# Minibinder mutations against a Micrococcales glyoxalase-like domain-containing protein

A helical tryptophan, with a second tryptophan directly beside it, was the most distinctive residue of the site on this glyoxalase-like domain-containing protein from Micrococcales. The site also took in nearby loops and strands rich in aromatic side chains.

Target sequence: MAYSFQVVIDSRDPHAQADWWAETLGWTVEPSDEDFIRRMIAEGYATEAETTTHHGVLVWASAQAICPPDQVGDRGRQRFLFQAVPEDKTVKNRVH

The starting design was an 86-residue minibinder that met the target with two helices: SRERYIAEYMMRRHRYYSLRVQLSFFQLVLATAIDRRAALPRSDWERRRALAALMRLSRRMIRILRRQIRRAARQMRYWQRKVEAS

Predicted structure:
């Protein structure tokens, strides 16, 4: 039975927090799909303002995730999601 | 009706397994934080402090989830029996 769960953490700077916690836990920052981001902008579904560059990589400005290195790409991977959300100042459980 | 009992059983079963996934997450995080905190130099007090806080949070979540899982398991068994008797 494939259930998934992630903890969402409010962050003013999701990429800085993701880097810091990945180093702290020995986890990895999930790779960005730059081609998908560029396509979303080109097709009008997103704007450049919704993106930024972090360590030379095009990323979404408002979120970044980390997971154990041995789970990267797994659909059921355990992860923290750092997210810039105004209303959520605490760690939350999410059930899908 | 039998159909209602089946729906209740399936809902309780879904909740039970969802809670088990959450428990597994916090168990992994707790074990990771313990190992990382022990491995970091004592001079890295900021990371060690953050890991200690994460350990406390994870322990609290594990306790809460175990209670919720016990309750969900009882509910799932109750509705399973209703289905079997219908």
């Amino acid at each position: 039975m494939a259930y998934s769960f992630q903890v969402v953490i409010d962050s003013r700077d999701p990429h800085a927090q993701a880097d810091w916690w990945a180093e702290t836990l020995g986890w990895t920052v999930e790779p960005s799909d730059e081609d998908f981001i560029r396509r979303m902008i080109a097709e009008g579904y997103a704007t450049e303002a919704e993106t930024t560059t972090h360590h030379g990589v095009l990323v979404w400005a408002s979120a970044q995730a980390i997971c154990p290195p041995d789970q990267v790409g797994d659909r059921g991977r355990q992860r923290f999601l750092f997210q810039a959300v105004p209303e959520d100042k605490t760690v939350k459980n999410r059930v899908h | 009706s039998r159909e209602r009992y089946i729906a209740e059983y399936m809902m309780r079963r879904h909740r039970y397994y969802s809670l088990r996934v959450q428990l597994s997450f916090f168990q992994l995080v707790l074990a990771t934080a313990i190992d990382r905190r022990a491995a970091l130099p004592r001079s890295d007090w900021e990371r060690r402090r953050a890991l200690a806080a994460l350990m406390r949070l994870s322990r609290r979540m594990i306790r809460i989830l175990r209670r919720q899982i016990r309750r969900a398991a009882r509910q799932m068994r109750y509705w399973q029996r209703k289905v079997e008797a219908s």

Target and binder were modelled together, so every structure and binding outcome here is a prediction rather than a measurement. Each candidate was made from the best design up to that point, called the baseline, and compared with it.

## E46P/R47T

With E46P/R47T in its second helix, the design became a far poorer predicted binder. Binder Arg47 had rested against target Trp20, Glu23 and Thr24, hydrogen bonding to Thr24 and the Trp20 backbone, while binder Glu46 had only grazed Trp20. The candidate could not be placed reliably on the target. Threonine probably lacked arginine's reach, and proline may have disturbed the helix, but their effects could not be separated. Neither was kept.

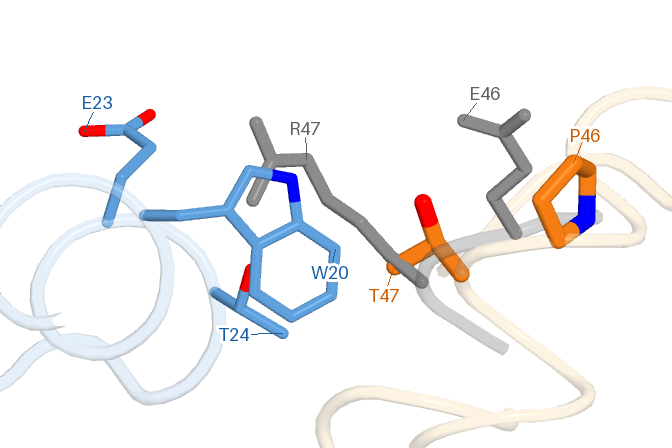
E46P/R47T beside target Trp20, Glu23 and Thr24, with old side chains in gray, new ones in orange and target residues in blue. Throughout, dashed lines are the polar contacts of just the one model drawn; only those that persist from model to model count as bonds in the text.

## E8Q/L28N

The first-helix pair E8Q/L28N came out ahead in the prediction and became the baseline. Binder position 8 had no lasting target contact as either residue. Leu28 had lain against target Trp27 and Gln78, whereas Asn28 kept only Gln78, and binder Thr32 lost its contact with target Leu25. Packing therefore did not explain the gain, although a small amide may have suited the polar Gln78 better than leucine did.

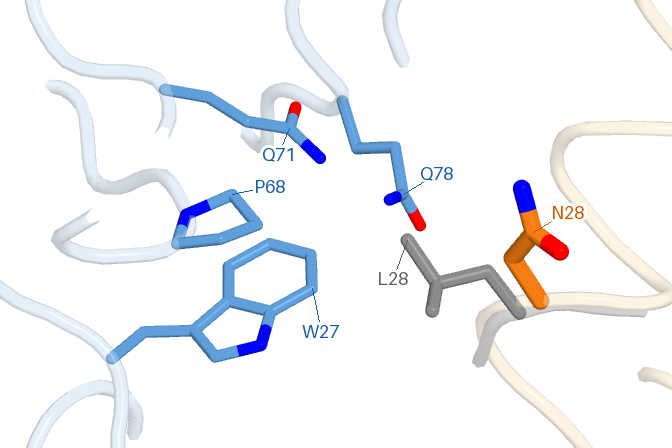
L28N among target Trp27, Pro68, Gln71 and Gln78.

## L40T/R47Y

Predicted affinity fell sharply with L40T/R47Y, and the baseline stood. Leu40, in the binder's loop, had only brushed target Thr24, while binder Arg47 had hydrogen bonded to that threonine and packed against it, Trp20 and Glu23. No dependable pose emerged for the candidate. Tyrosine is large and can donate a hydrogen bond, but it lacks arginine's charge and flexibility, which made position 47 the likelier cause.

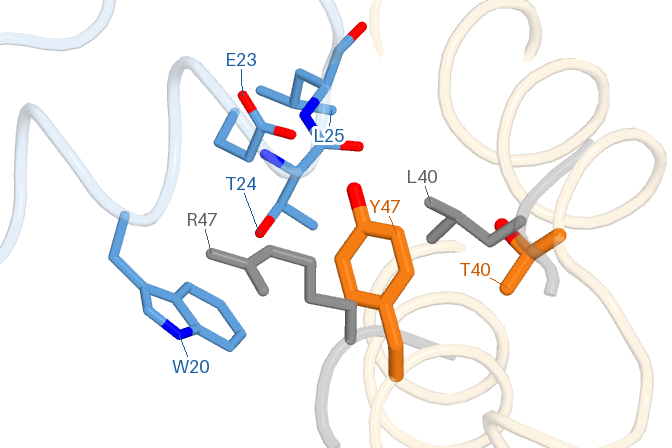
L40T/R47Y laid onto the earlier design's pose, near target Trp20, Glu23, Thr24 and Leu25.

## F25Q/A50M

Under F25Q/A50M the modelled interface deteriorated greatly, and the pair was dropped. Phe25, on the binder's first helix, had covered target Phe5, Val7, Gln78 and Phe80. Gln25 lost Val7 and Phe80, while hydrogen bonding to the target Gly76 backbone and, through its own backbone, to Gln78. On the second helix, Met50 met target Trp20 and Trp21 as alanine had.

Other contacts shifted both ways: binder Leu54 reached target Phe80, for example, and binder Gln22 left target Phe5. The new polar contacts probably could not repay the loss of an aromatic ring on a hydrophobic patch, though methionine's bulk may also have mattered.

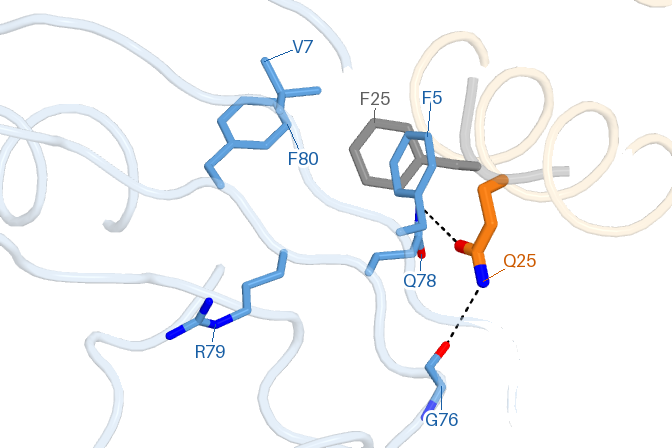
F25Q with target Phe5, Val7, Gly76, Gln78, Arg79 and Phe80.

## L40A

The loop mutation L40A gave a better predicted binder and was carried forward. The leucine had made only glancing contact with target Thr24, and alanine made none that persisted. Elsewhere, binder Thr32 regained target Leu25, and binder Arg47 exchanged its packing against Thr24 for a salt bridge with target Glu23. A smaller loop residue may have let these neighbours settle more favorably.

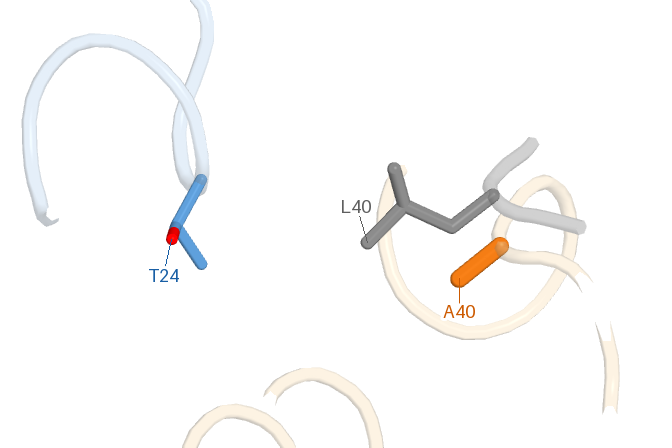
L40A next to target Thr24.

## R13H/F26L

R13H/F26L, both in the first helix, came out far behind in the prediction and was discarded. Binder Arg13 had skimmed target Tyr3, and binder Phe26 had sat against target Phe5 and Val7. Neither replacement held a contact. Binder Val21 also lost target Ser4, and binder Val29 lost target Trp27. Although hydrophobic, leucine may have been too short to stand in for the ring, but that mutation was not tested alone.

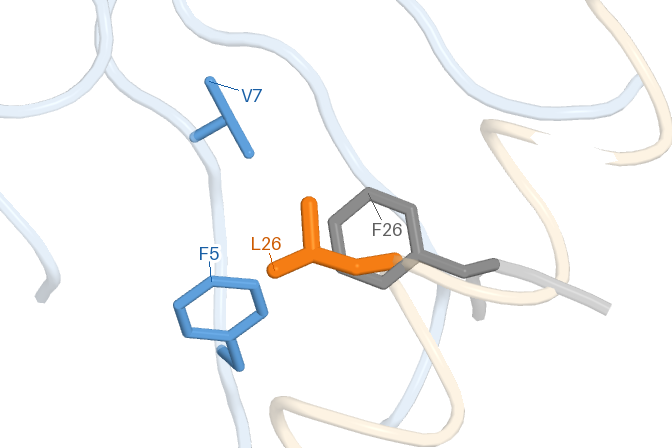
F26L facing target Phe5 and Val7.

## R47I/L54Y

The second-helix combination R47I/L54Y was expected to hurt badly and was not adopted. Binder Arg47 had supplied the salt bridge to target Glu23 and hydrogen bonds to Thr24 and the Trp20 backbone. Binder Leu54 had lain at the fringe of target Trp21 and Leu25. The candidate's placement was too uncertain to assign contacts. An isoleucine side chain can make none of those polar interactions, and the larger tyrosine may have added crowding.

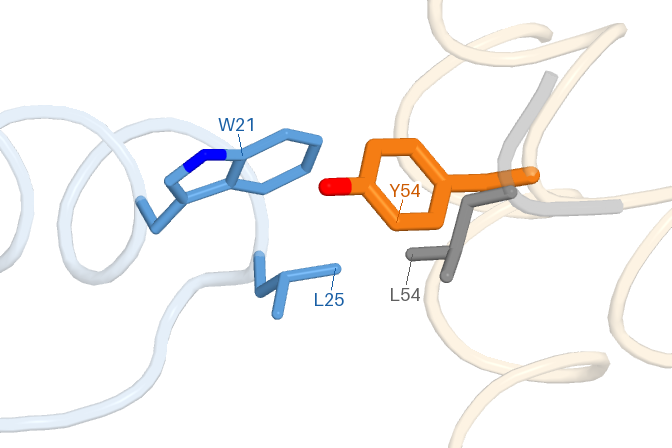
L54Y superimposed on the earlier design's pose, beside target Trp21 and Leu25.

## Y17H

Y17H left predicted affinity about where it was, so the baseline kept its tyrosine. At this first-helix position, the binder's histidine leaned on target Tyr3 just as tyrosine had. The contact apparently needed neither the hydroxyl group nor the larger ring.

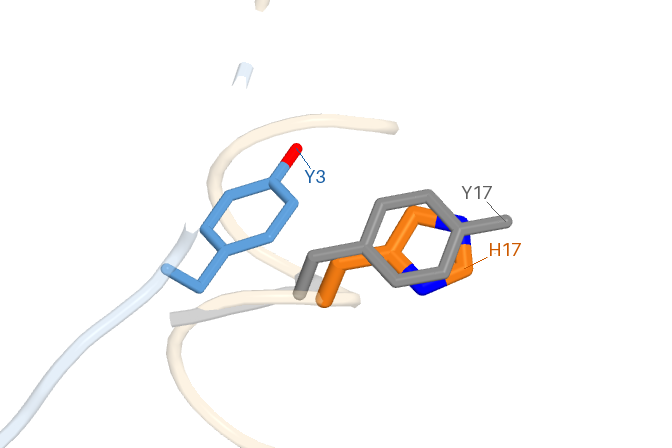
Y17H alongside target Tyr3.

## R13Q/R47K

The candidate carrying R13Q/R47K finished roughly level in the prediction and did not replace the baseline. Binder Gln13 gave up a marginal contact with target Tyr3. Binder Lys47 lacked arginine's hydrogen bonds to target Thr24 and the Trp20 backbone, yet packed against both residues and preserved the salt bridge to Glu23. This suggested that a long, positively charged side chain mattered more here than those particular hydrogen bonds.

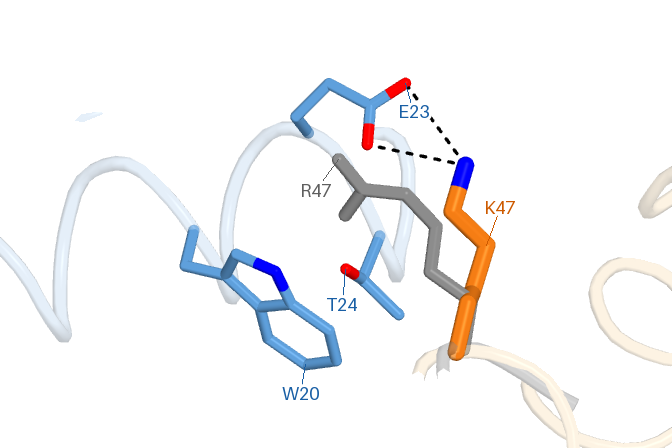
R47K with target Trp20, Glu23 and Thr24.

## R36F

R36F alone sent predicted affinity steeply down and was rejected. From the binder's first helix, Arg36 had hydrogen bonded to the backbone of target Glu23 and Thr24 while lying against Leu25. With phenylalanine, no trustworthy arrangement of the complex was found. The ring has no donor to offer backbone carbonyls, so the change probably removed a polar anchor.

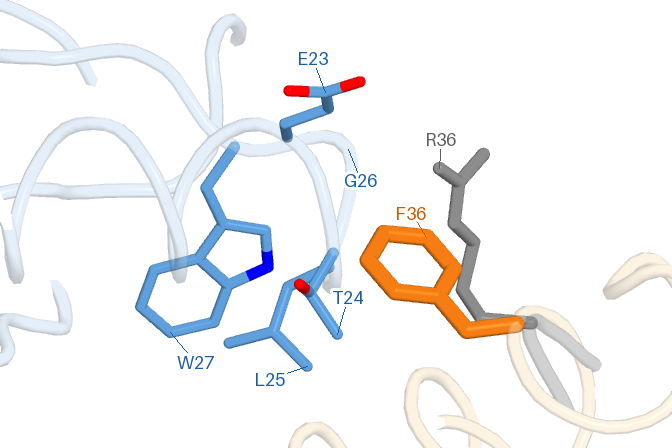
R36F laid onto the earlier design's pose, with target Glu23 through Trp27.

## V21I/R36N

V21I/R36N made a poorer predicted binder, leaving the baseline in place. On the binder's first helix, Ile21 kept target Tyr3 but lost Ser4. Binder Asn36 still touched target Leu25, but its hydrogen bonds went to the backbone of Thr24 and Leu25 instead of Glu23 and Thr24. A short, neutral donor may have replaced arginine only in part, although the isoleucine could share the blame.

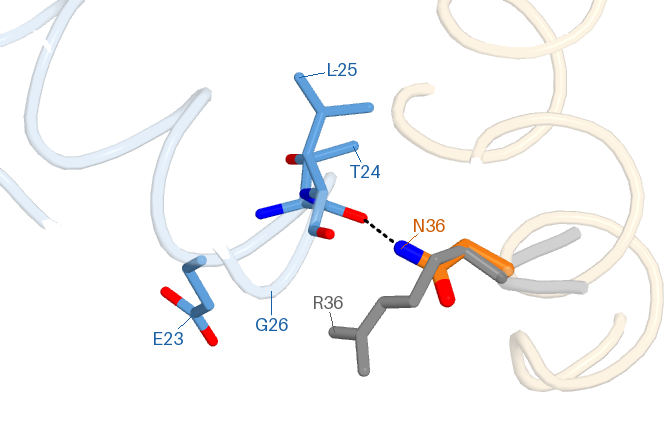
R36N near target Glu23, Thr24, Leu25 and Gly26.

## N28L

When N28L restored the starting leucine, the modelled interface deteriorated, and asparagine stayed. In this baseline, binder Asn28 both packed against target Gln78 and hydrogen bonded to it, whereas leucine turned to target Trp27. Binder Ser24 gained a hydrogen bond to Gln78 and binder Glu46 met target Trp20, while binder Val21 lost target Ser4. This single mutation isolated a preference for asparagine over leucine, plausibly because its amide paired with that of Gln78.

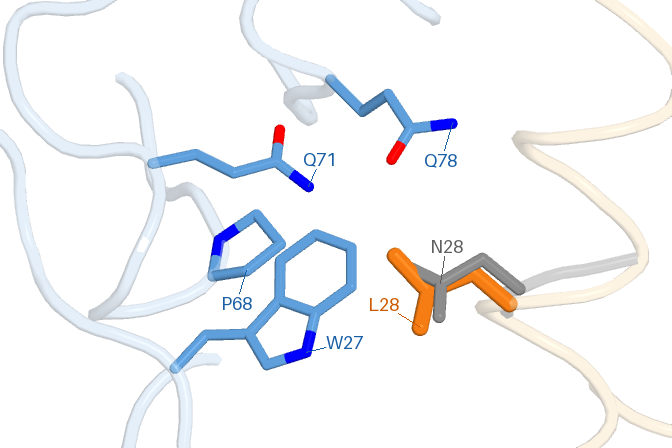
N28L amid target Trp27, Pro68, Gln71 and Gln78.

## R47N

R47N put the design far behind in the prediction and was set aside. Binder Arg47 had engaged target Trp20, Glu23 and Thor24, but the asparagine candidate had no well-defined pose. With no accompanying mutation, the loss belonged to position 47. Polarity alone seemed insufficient, since asparagine has neither the length nor the charge shared by arginine and lysine.

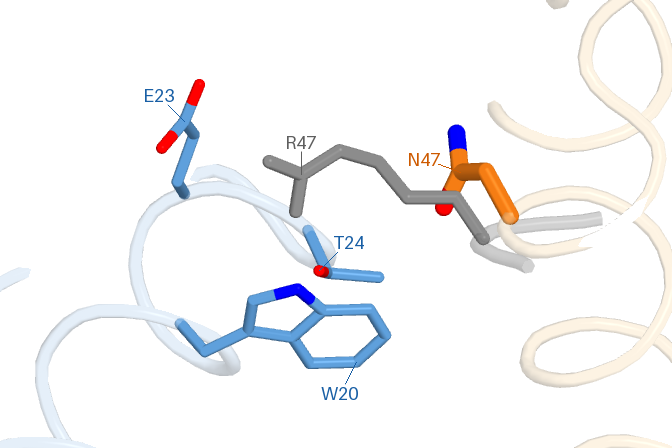
R47N overlaid on the earlier design's pose, by target Trp20, Glu23 and Thr24.

## V21T/V29L

The first-helix mutations V21T/V29L were expected neither to help nor to hurt appreciably, and both valines remained. Binder Thr21, similar to valine in shape, retained target Tyr3 and Ser4. Binder Leu29 retained target Trp27 and Phe80, though binder Phe26 slipped off target Val7. Both positions appeared to tolerate modest changes that preserved their packing.

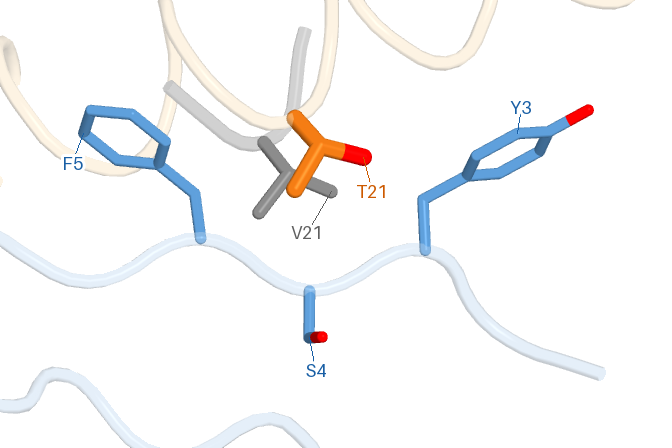
V21T beside target Tyr3, Ser4 and Phe5.

## Q22H/A50D

After Q22H/A50D, predicted affinity fell, and neither mutation was retained. On the binder's first helix, His22 lost the contact that glutamine had made with target Phe5. Binder Ala50 had nestled against target Trp20 and Trp21, whereas Asp50 packed only against Trp21 and hydrogen bonded to Trp20. Among other shifts, binder Arg47 lost its bond to the Trp20 backbone. Placing a carboxylate against the tryptophans may have been costly, but the lost Phe5 contact was another possible cause.

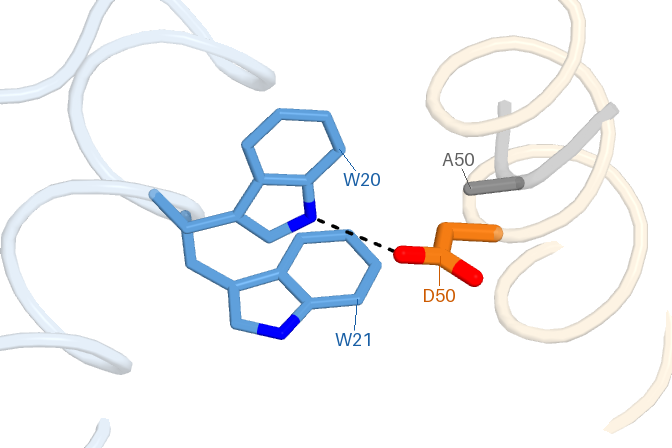
A50D next to target Trp20 and Trp21.

## S24G

With S24G the modelled interface was about as good as before, and the baseline was unchanged. Serine and glycine alike made only faint contact with target Gln78, so this side chain on the binder's first helix seemed to contribute little.

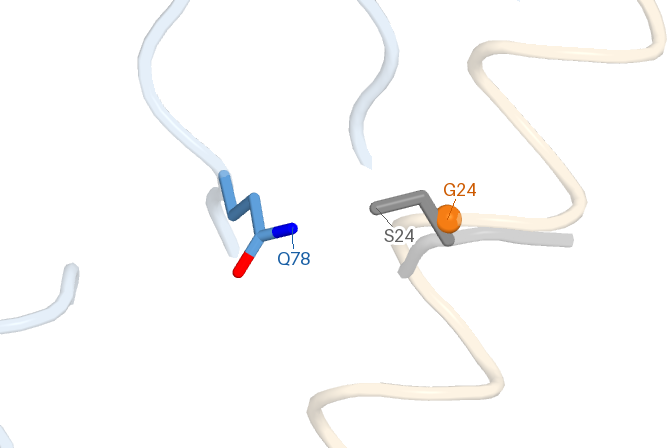
S24G near target Gln78.

## F26M/L54R

F26M/L54R yielded a much poorer predicted binder and went no further. Binder Phe26 had pressed against target Phe5 and Val7, while binder Leu54 had scarcely reached target Trp21 and Leu25. The candidate could not be positioned with confidence. Flexible methionine may have been a weak substitute for the ring, and arginine may have brought charge too near a hydrophobic surface. Either could have driven the result.

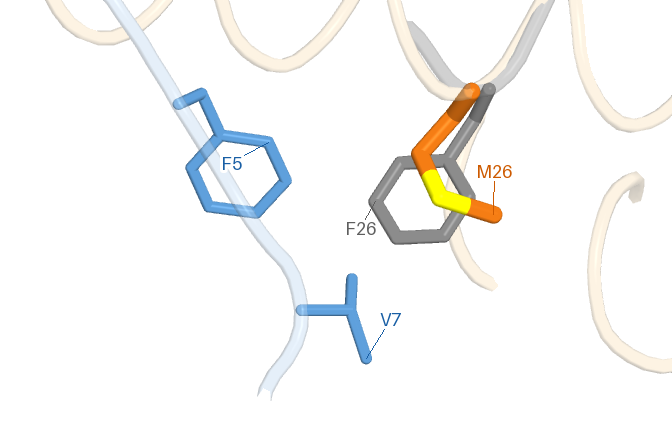
F26M laid onto the earlier design's pose, with target Phe5 and Val7.

## Y17I/L65T

Predicted affinity rose with Y17I/L65T, which became the baseline. Binder Ile17 packed against target Tyr3 as tyrosine had, while binder His14 stopped packing against that ring. Position 65, on the binder's second helix, had no stable target contact before or after. The contacts did not explain the improvement, and neither mutation could be credited separately.

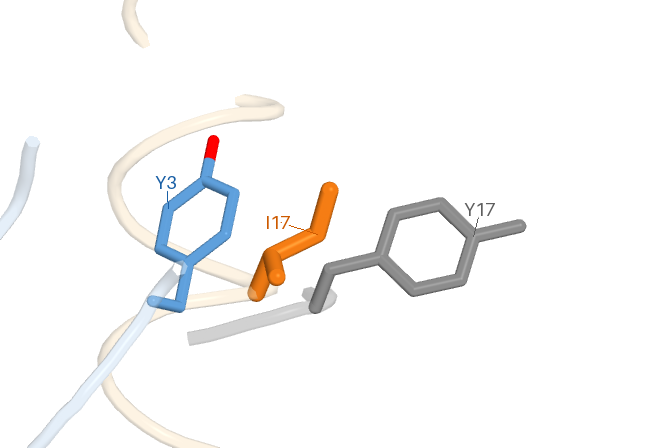
Y17I against target Tyr3.

## E8Q/Y17I/L28N/L40A/L65T

The best design overall combined E8Q/Y17I/L28N/L40A/L65T. It was a far better predicted binder than the starting design, and its interface was modelled with confidence.

Final sequence: SRERYIAQYMMRRHRYISLRVQLSFFQNVLATAIDRRAAAPRSDWERRRALAALMRLSRRMIRITRRQIRRAARQMRYWQRKVEAS

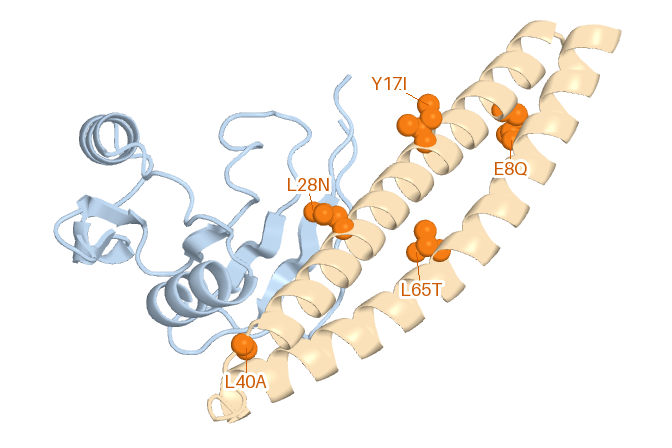
The whole final complex, with the target in pale blue, the binder in pale orange and side chains that differ from the start as orange spheres.

## What the predictions favored

The predictions favored an aromatic centre, with binder Phe25 and Phe26 over target Phe5 and Val7, and Phe25 extending to Phe80. Every candidate that replaced either ring fell far behind, although each carried a second mutation. Nearby, binder position 29 accepted valine or leucine against target Trp27 and Phe80, and position 21 accepted valine or threonine against target Tyr3 and Ser4. Binder position 17 did not need an aromatic ring to pack against Tyr3.

Along the target helix, long, positively charged side chains were preferred. Binder Arg36 bonded to the backbone of target Glu23 and Thr24, and binder Arg47 formed a salt bridge with Glu23, with lysine the only tested substitute tolerated at 47. Single mutations also favored asparagine over leucine at binder position 28, beside target Gln78, and alanine over leucine at loop position 40.

The clearest choices to avoid in the binder, on these predictions, were an uncharged residue at 47 and phenylalanine at 36. Paired mutations argued more tentatively against non-aromatic residues at 25 or 26, proline at 46, and charge at 50 or 54 near the target's tryptophans.